The binder covers a surface of an NYN domain-containing protein where nonpolar helical side chains lie between a cluster of aspartates and a pair of lysines.

Target sequence: MVLEGVKTGLEKIKKRFGEKPKLAFFVDGPNMIRKEFNLDLKDLKKRIEKYGRIVIGKVFLNQFASEKLIEAVANEGFETIIALGDPEQKTDVDVSIAVHAMEAINNPEIEVIALATRDADFLPLVQKAKEKGKITLLLTVESGLAVSLKHAADYVELL

Starting 75-residue minibinder: MPRWFRELRRKFRDLYRASPPEDRERVLRLKRAVERAFARARGPRAERRLKIAGYVGLYSLRGEVFRRMRERARQ

Predicted structure:
């Protein structure tokens, strides 16, 4: 019993000093990847890496995303998720983000949930991540940012 | 009835059928809460908020149910 307690304590110290938390990252592409924001994926990645090791990185786009954008996403090691829909129907990007993010939120190996969006409609997702014990990181811009979303996240990075 | 709501209701039904008996009442309770919220929702903004909240709730519960099923299968 005493030996086991000492071993467990040493393992905790090693993890605190030697390992970054595992982070899952999700980008609301239509909301955040816009000309007026001049978003730099490399800069975004650097900011996120301060909070953990990116083990899941997904950028959600609609069917109109350019080939150059898809290539830039891949070059940073992120997965592109295209929310394909009927041309006459609205895109389901928000549902796709929610479903993929919930998979990570339900994964006990993931400690940090990072979300890039300004859209207050994602407040339930951020709240659920916190309920499940995850550290929440919001990456956003000042323009159009919902106050409720900013207040719900544990950390906010203004891009 | 919007297509997204029909699909969400179908996914609740699928989860109910996949769930062991001890989880089914929670699945039905959440489904009914979402249906009541839909009946009260007014306008596209309210519907978008409900859509995201509904899928978050469904997949949160789904994750709990499937985790418990995997744990029982290991025993």
């Amino acid at each position: 019993m005493v030996l086991e307690g000492v071993k467990t304590g040493l393992e905790k110290i090693k993890k605190r000093f030697g390992e970054k938390p595992k982070l899952a990252f999700f980008v609301d592409g239509p909301n955040m990847i816009r000309k007026e924001f001049n978003l730099d994926l490399k800069d975004l990645k650097k900011r996120i890496e301060k909070y953990g090791r990116i083990v899941i990185g997904k950028v959600f786009l609609n069917q109109f995303a350019s080939e150059k954008l898809i290539e830039a996403v891949a070059n940073e090691g992120f997965e592109t998720i295209i929310a394909l829909g009927d041309p006459e129907q609205k895109t389901d990007v928000d549902v796709s983000i929610a479903v993929h993010a919930m998979e990570a939120i339900n994964n006990p190996e993931i400690e940090v949930i990072a979300l890039a969006t300004r859209d207050a409609d994602f407040l339930p997702l951020v709240q659920k991540a916190k309920e499940k014990g995850k550290i929440t990181l919001l990456l956003t811009v000042e323009s159009g940012l919902a106050v409720s979303l900013k207040h719900a996240a544990d950390y906010v990075e203004l891009l | 009835m919007p297509r997204w709501f029909r699909e969400l209701r179908r996914k609740f039904r699928d989860l109910y059928r996949a769930s062991p008996p001890e989880d089914r009442e929670r699945v039905l309770r959440l489904k009914r809460a979402v249906e009541r919220a839909f009946a009260r929702a007014r306008g596209p903004r309210a519907e978008r908020r409900l859509k995201i909240a509904g899928y978050v709730g469904l997949y949160s519960l789904r994750g709990e149910v499937f985790r418990r099923m995997r744990e029982r299968a290991r025993q």

All structures and binding effects described here are computed, and none has been measured.

The binder's third helix lies across target V95, V99, M102, F122, P124 and L125, reaching D94 and D121 at one end and K128 and K132 at the other. Each mutant is made from, and compared with, the working design, the best so far. Substituted positions belong to the binder, and the partners they touch belong to the target.

## Positions 3, 51, 60 and 64

What comes of R3F, K51M, S60M and E64D? R3 grazes Q89, K51 pairs with D94 and touches V95, S60 meets K128 and hydrogen-bonds to K132, and E64 pairs with K132.

The mutant ranks far lower, with no reliable placement on the target. The methionines give up polar bonds, a possible cause.

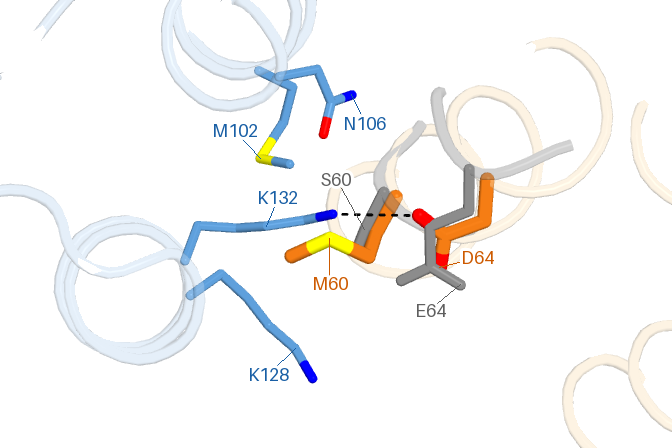
S60M and E64D near M102, N106, K128 and K132, with old side chains gray, new ones orange and target residues blue. The close-ups each come from a single predicted structure, whose polar contacts are dashed; the text goes by what most predictions agree on, which may be fewer bonds.

## Positions 49, 59, 60 and 68

How do R49K, Y59E, S60G and R68G fare? R49 pairs with D121, Y59 rests on V99 and M102, S60 meets K128 and K132, and R68 has no lasting partner.

The modelled interaction gets weaker. K49 and G60 make only faint contacts. E59 keeps M102 and a backbone hydrogen bond to N106 but loses V99, perhaps because a carboxylate covers nonpolar surface poorly.

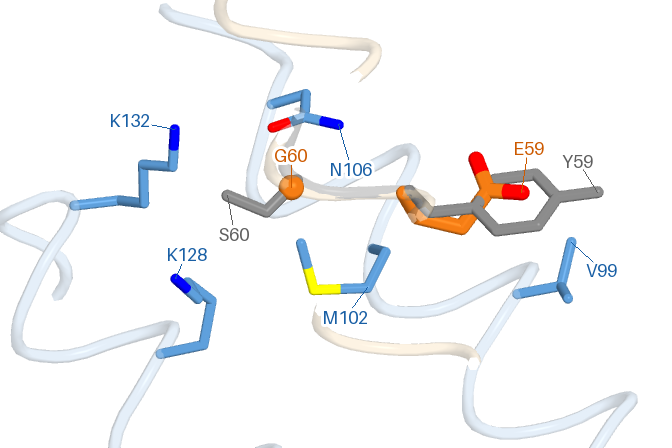
Y59E and S60G with V99, M102, N106, K128 and K132.

## Positions 48, 49 and 60

What follows from R48N, R49S and S60L? Both arginines form salt bridges with D121, while S60 lies by K128 and K132.

This mutant badly underperforms in silico, and its position is uncertain. Removing the positive charges facing D121 is a plausible cause, though leucine may also crowd the lysines.

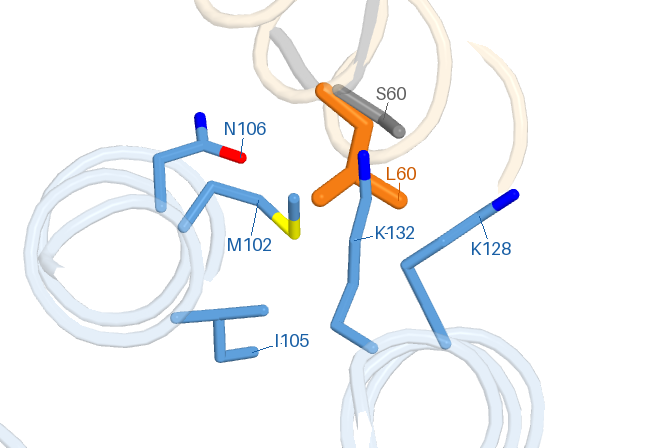
S60L, overlaid on the working design's pose, near M102, K128 and K132.

## Positions 17, 48 and 54

What do R17E, R48K and G54S do? Only R48 has a steady partner, D121.

They are predicted to stabilize the complex, and the mutant becomes the working design. K48 forms salt bridges with both D119 and D121, R49 now rests against D121, and Y55 gains V99. Lysine may fit the aspartates better, but E17 and S54, though off the interface, could contribute through the fold.

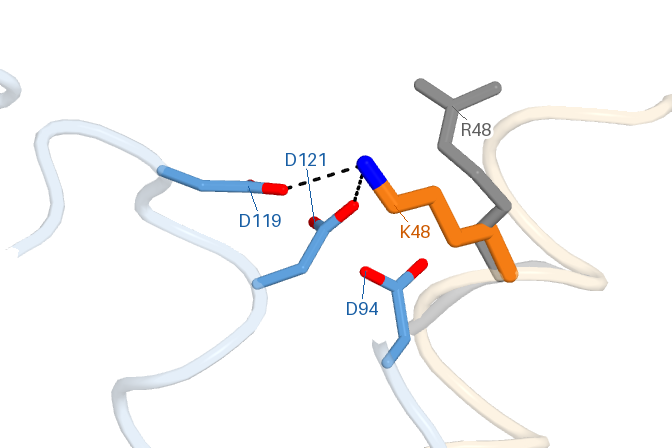
R48K with D94, D119 and D121.

## Positions 48, 53, 56 and 60

What happens with K48M, A53T, V56A and S60F? K48 bridges D119 and D121, A53 touches P124, V56 nestles among P124, L125 and K128, and S60 meets K128 and K132.

The modelled interface deteriorates sharply, leaving no dependable arrangement. Lost charge, a smaller central side chain and a bulky ring could each be responsible.

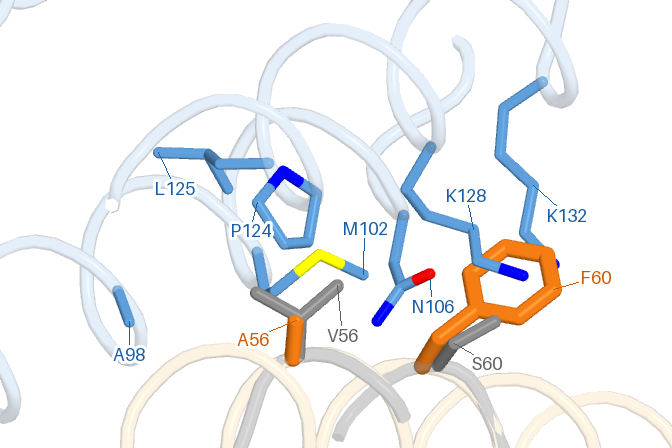
V56A and S60F, overlaid on the working design's pose, near P124, L125, K128 and K132.

## Positions 22, 49, 54 and 64

And E22Q, R49K, S54A and E64D? E22 and S54 lack steady partners, R49 leans on D121, and E64 pairs with K132.

The mutant ranks higher and takes over as the working design. D64 keeps the salt bridge, while K49 only brushes D121. The contacts do not explain the gain, although alanine at 54 may favor the helix. R49K and E64D both appeared in lower-ranked mutants, so a group's result says little about each member.

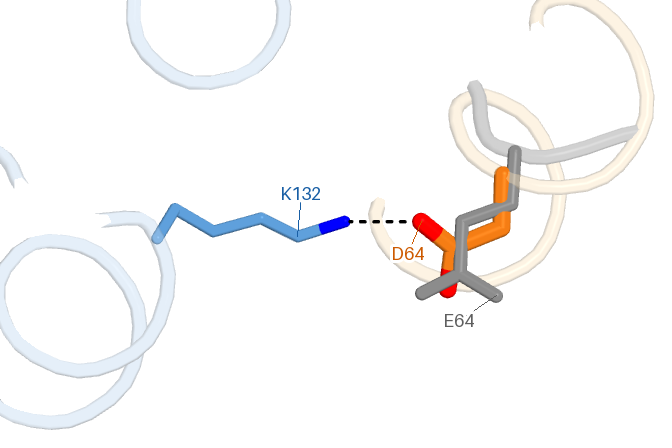
E64D beside K132.

## Positions 49, 51, 56 and 59

What is the effect of K49A, K51Q, V56D and Y59S? K49 brushes D121, K51 now touches just V95, V56 sits against P124, L125 and K128, and Y59 covers V99 and M102.

The mutant ranks much lower and finds no convincing placement. Aspartate and serine probably suit these largely nonpolar sites poorly.

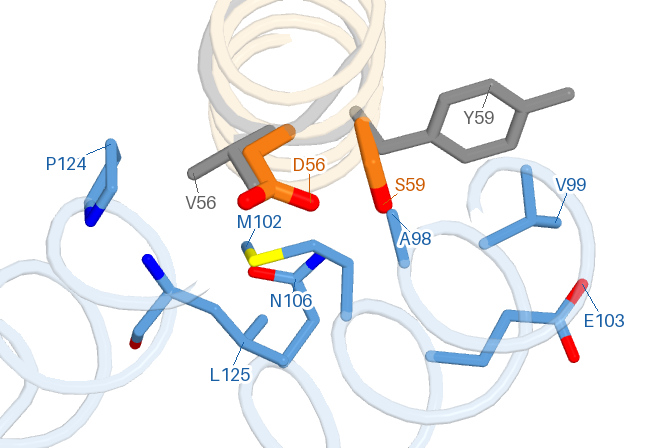
V56D and Y59S, overlaid on the working design's pose, near V99, M102, P124 and L125.

## Positions 48, 49, 51 and 53

Where do K48L, K49P, K51R and A53L lead? The lysines meet D119 and D121, D121 faintly, and V95, respectively, and A53 touches P124.

The modelled interaction gets much weaker. R51 gains a salt bridge with D92, but L48 cannot pair with aspartates. I52 loses F122, and V56 trades P124 for M102. Proline, now against D121, may also distort the helix.

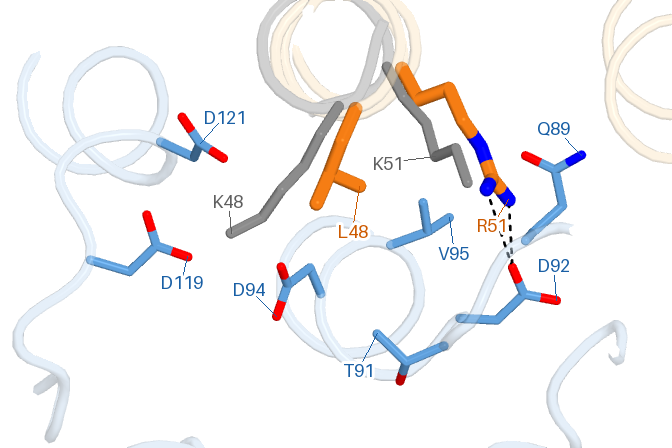
K51R and K48L with D92, V95, D119 and D121.

## Positions 49, 51, 56 and 64

How about K49Y, K51D, V56I and D64E? K49 skims D121, K51 touches V95, V56 contacts P124, L125 and K128, and D64 pairs with K132.

These are predicted to destabilize the complex severely, and no clear binding mode emerges. D51 is a suspect, since it brings negative charge near the target's aspartates.

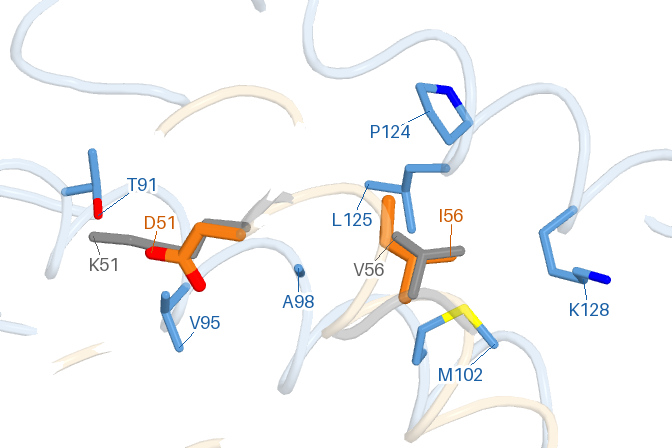
V56I and K51D, overlaid on the working design's pose, near V95, P124 and L125.

## Positions 48, 52 and 56

What results from K48E, I52F and V56I? K48 bridges D119 and D121, I52 lies against D94, D121 and F122, and V56 meets P124, L125 and K128.

The mutant ranks far lower. E48 touches only T91, likely repelled by the aspartates. F52 and I56 both reach A98, and F52 contacts P124, which A53 loses. New salt bridges from R45 to D121 and R62 to E103 do not compensate.

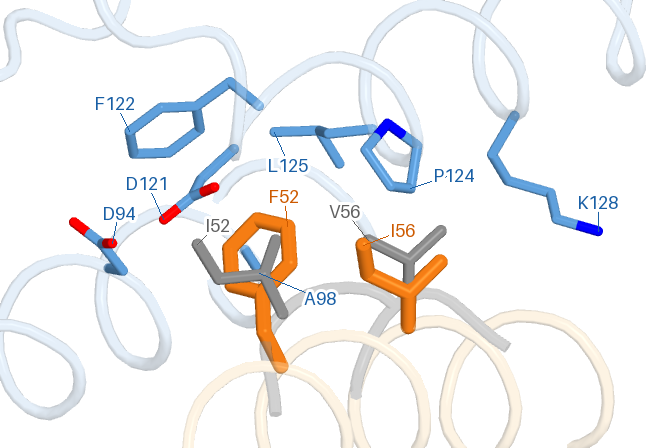
I52F and V56I with A98, F122, P124 and L125.

## Positions 3, 51, 59 and 64

What do R3S, K51R, Y59R and D64K bring? R3 rests on Q89, K51 on V95 and Y59 on V99 and M102, while D64 pairs with K132.

The result heavily underperforms in silico, with its placement unresolved. K64 may repel K132, and R59 would put charge on a nonpolar patch.

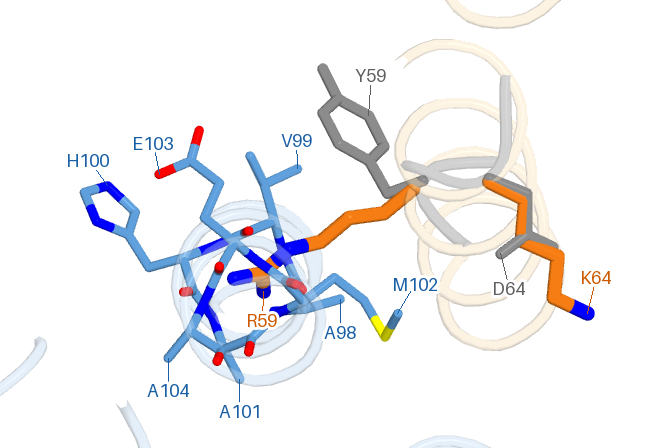
Y59R and D64K, overlaid on the working design's pose, with V99, M102 and E103.

## Positions 48, 51, 52 and 53

How do K48R, K51N, I52L and A53V compare? K48 bridges D119 and D121, K51 touches V95, I52 meets D94, D121 and F122, and A53 meets P124.

The modelled interface deteriorates. R48, L52 and V53 keep those partners, but N51 only grazes T91 and V95, and V56 loses P124. Altered side-chain shapes may loosen the fit.

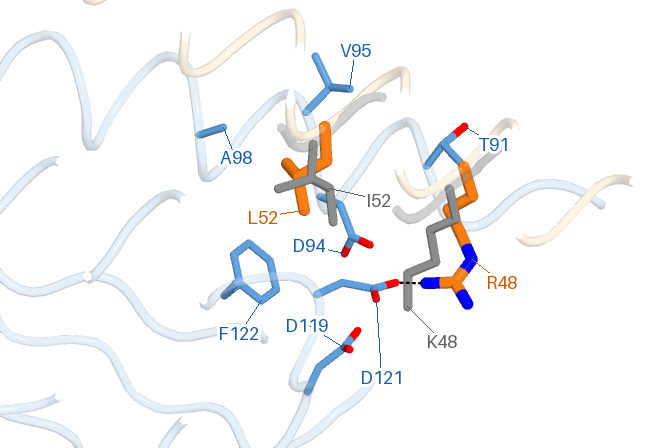
I52L and K48R with D94, D119, D121 and F122.

## Positions 4, 51, 52 and 64

What happens under W4Y, K51E, I52L and D64N? W4 skims Q89, K51 touches V95, I52 meets D94, D121 and F122, and D64 pairs with K132.

The modelled interaction becomes far weaker. The binder shifts, no substituted residue holds a steady contact, and K48 loses its salt bridges. L52 kept its partners in the previous mutant, so suspicion falls more on the charge changes.

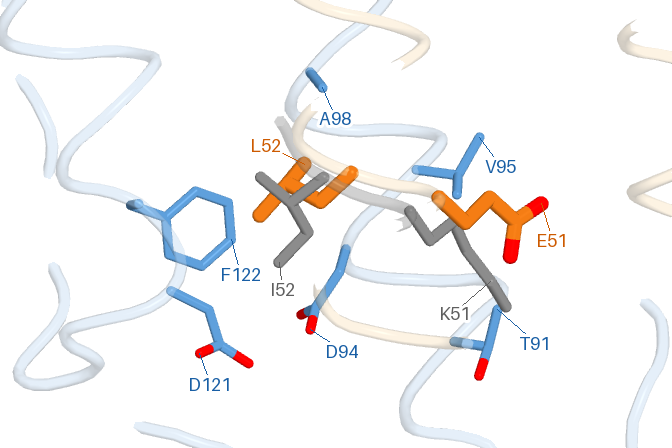
I52L and K51E with D94, V95, D121 and F122.

## Positions 3, 52, 59 and 60

What about R3T, I52K, Y59L and S60Y? R3 touches Q89, I52 meets D94, D121 and F122, Y59 covers V99 and M102, and S60 now touches just K128.

The mutant ranks much lower and cannot be placed with certainty. Lysine may suit F122 poorly despite the neighboring aspartates, and tyrosine may be too large at 60.

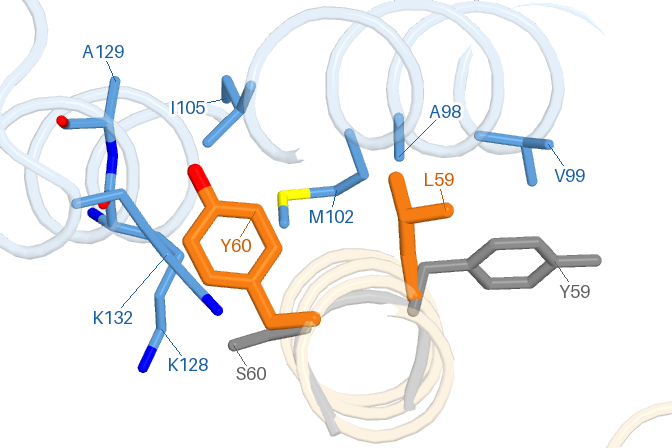
Y59L and S60Y, overlaid on the working design's pose, near V99, M102, K128 and K132.

## Positions 3, 55 and 59

What changes with R3A, Y55W and Y59M? R3 touches Q89, Y55 covers V95 and V99, and Y59 covers V99 and M102.

The ranking is about level, and the working design stays. A3 only skims Q89, while W55 and M59 keep the tyrosines' partners, including the backbone bond to N106. K51 regains D94, and V56 trades P124 for M102. Nonpolar bulk seems to matter more here than the tyrosine hydroxyls.

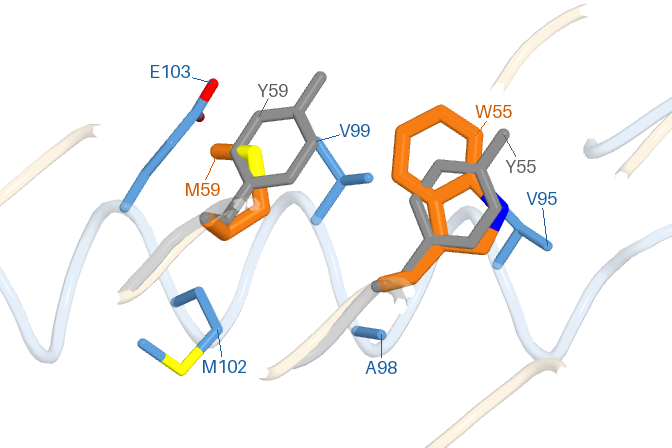
Y59M and Y55W with V95, V99 and M102.

## Positions 48, 51 and 60

How do K48R, K51R and S60D turn out? K48 bridges D119 and D121, K51 touches V95, and S60 touches K128.

The mutant underperforms in silico. R51 pairs with D92, and D60 with K128 and K132. However, R48 exchanges its aspartates for T91, Y55 loses V99, and D60 sits near the like-charged E131. These costs may outweigh the new salt bridges.

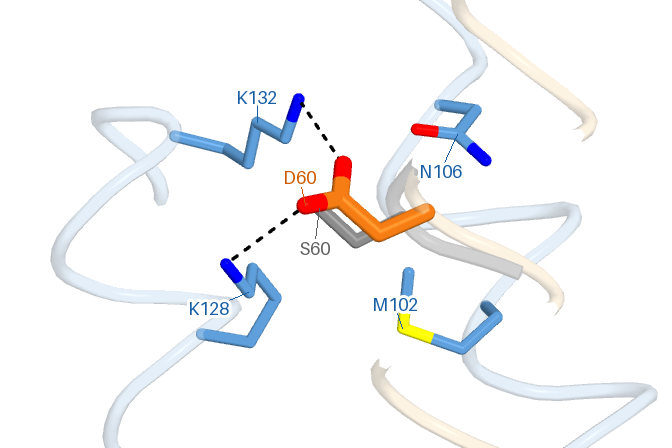
S60D with M102, N106, K128 and K132.

## Positions 3, 53, 56 and 59

What follows R3K, A53V, V56Y and Y59W? R3 touches Q89, A53 and V56 share P124, and Y59 covers V99 and M102.

The modelled interface deteriorates greatly, with no trustworthy arrangement. Added bulk, perhaps especially at 56, may hold the helix off the target.

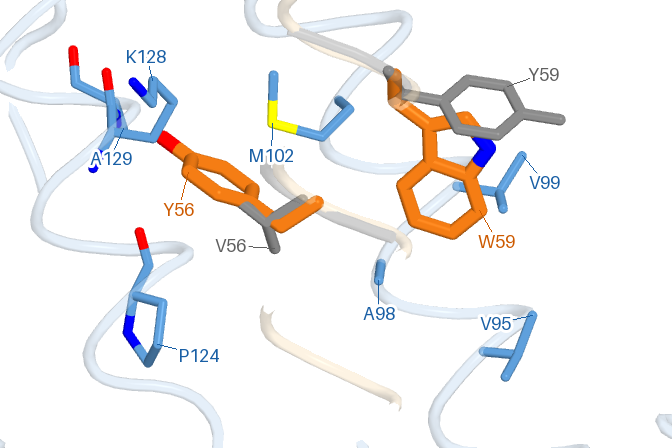
V56Y and Y59W, overlaid on the working design's pose, near V99, M102, P124 and K128.

## Positions 52, 53 and 59

What do I52P, A53R and Y59K produce? I52 meets D94, D121 and F122, A53 meets P124, and Y59 meets V99 and M102.

They are predicted to destabilize the complex strongly, leaving the binder's position in doubt. Proline likely disrupts the helix, while the other substitutions put charges against nonpolar residues.

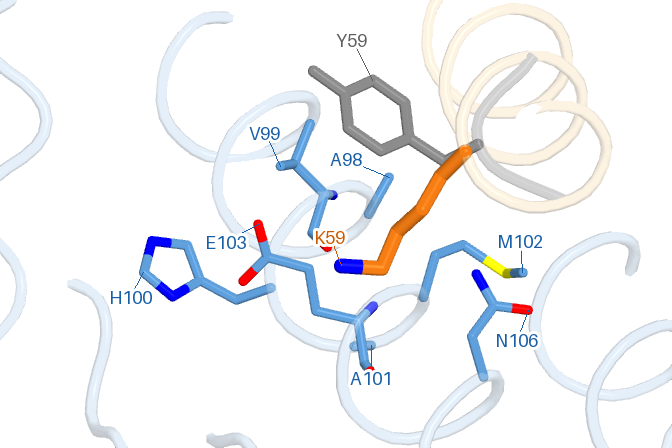
Y59K, overlaid on the working design's pose, near V99, M102 and N106.

## Positions 49, 52, 55 and 59

What comes of K49L, I52Y, Y55G and Y59S? K49 brushes D121, I52 meets D94, D121 and F122, and the tyrosines span V95, V99 and M102.

This mutant ranks far lower, without a credible placement. Glycine and serine probably leave that nonpolar stretch uncovered, and Y52 may crowd its site.

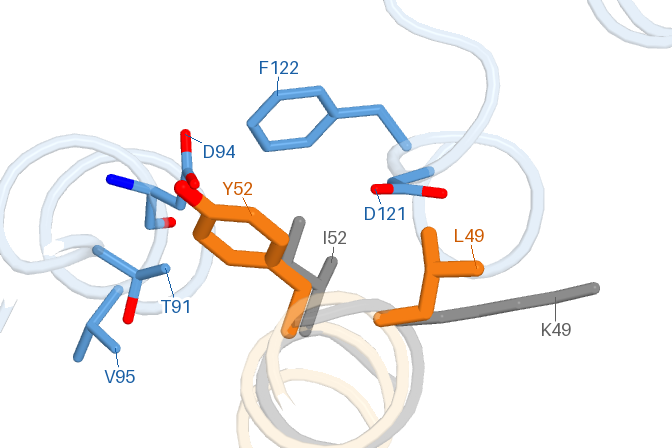
I52Y and K49L, overlaid on the working design's pose, near D94, D121 and F122.

## What the predictions favor

The best design carries R17E, E22Q, R48K, R49K, G54A and E64D. It ranks higher than the start, and its interface is predicted with confidence.

Final sequence: MPRWFRELRRKFRDLYEASPPQDRERVLRLKRAVERAFARARGPRAEKKLKIAAYVGLYSLRGDVFRRMRERARQ

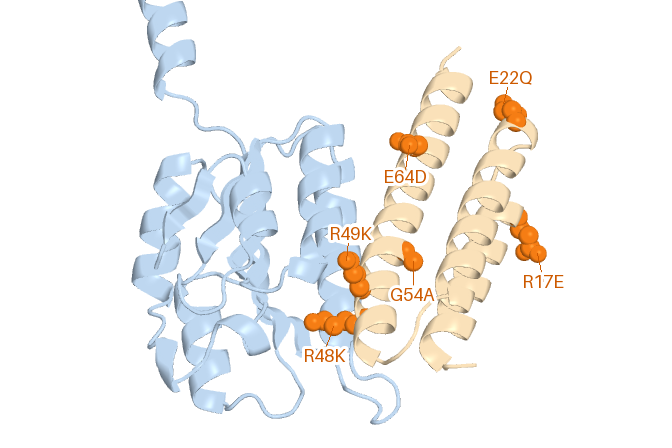
The final complex, with the target pale blue, the binder pale orange and side chains that differ from the start as orange spheres.

No substitution was tested alone, so these preferences are inferences. The predictions favor a binder helix with a nonpolar middle: I52 against target F122, a small A53 against P124, and a compact V56 against P124 and L125. Binder positions 55 and 59 suit large, mostly nonpolar side chains over target V95, V99 and M102, with tyrosines or the tryptophan and methionine combination ranking alike.

At the ends, the predictions favor complementary charge: lysine at binder 48 for target D119 and D121, lysine at 51 along V95 near the aspartates, and an acid at 64 for K132. A small serine suits 60, beside target K128.

They disfavor acids at 48 or 51, loss of the acid at 64, charges in the nonpolar middle, bulky residues at 52, 56 or 60, and proline within the binding helix. Extra salt bridges do not appear to make up for disturbing the existing fit.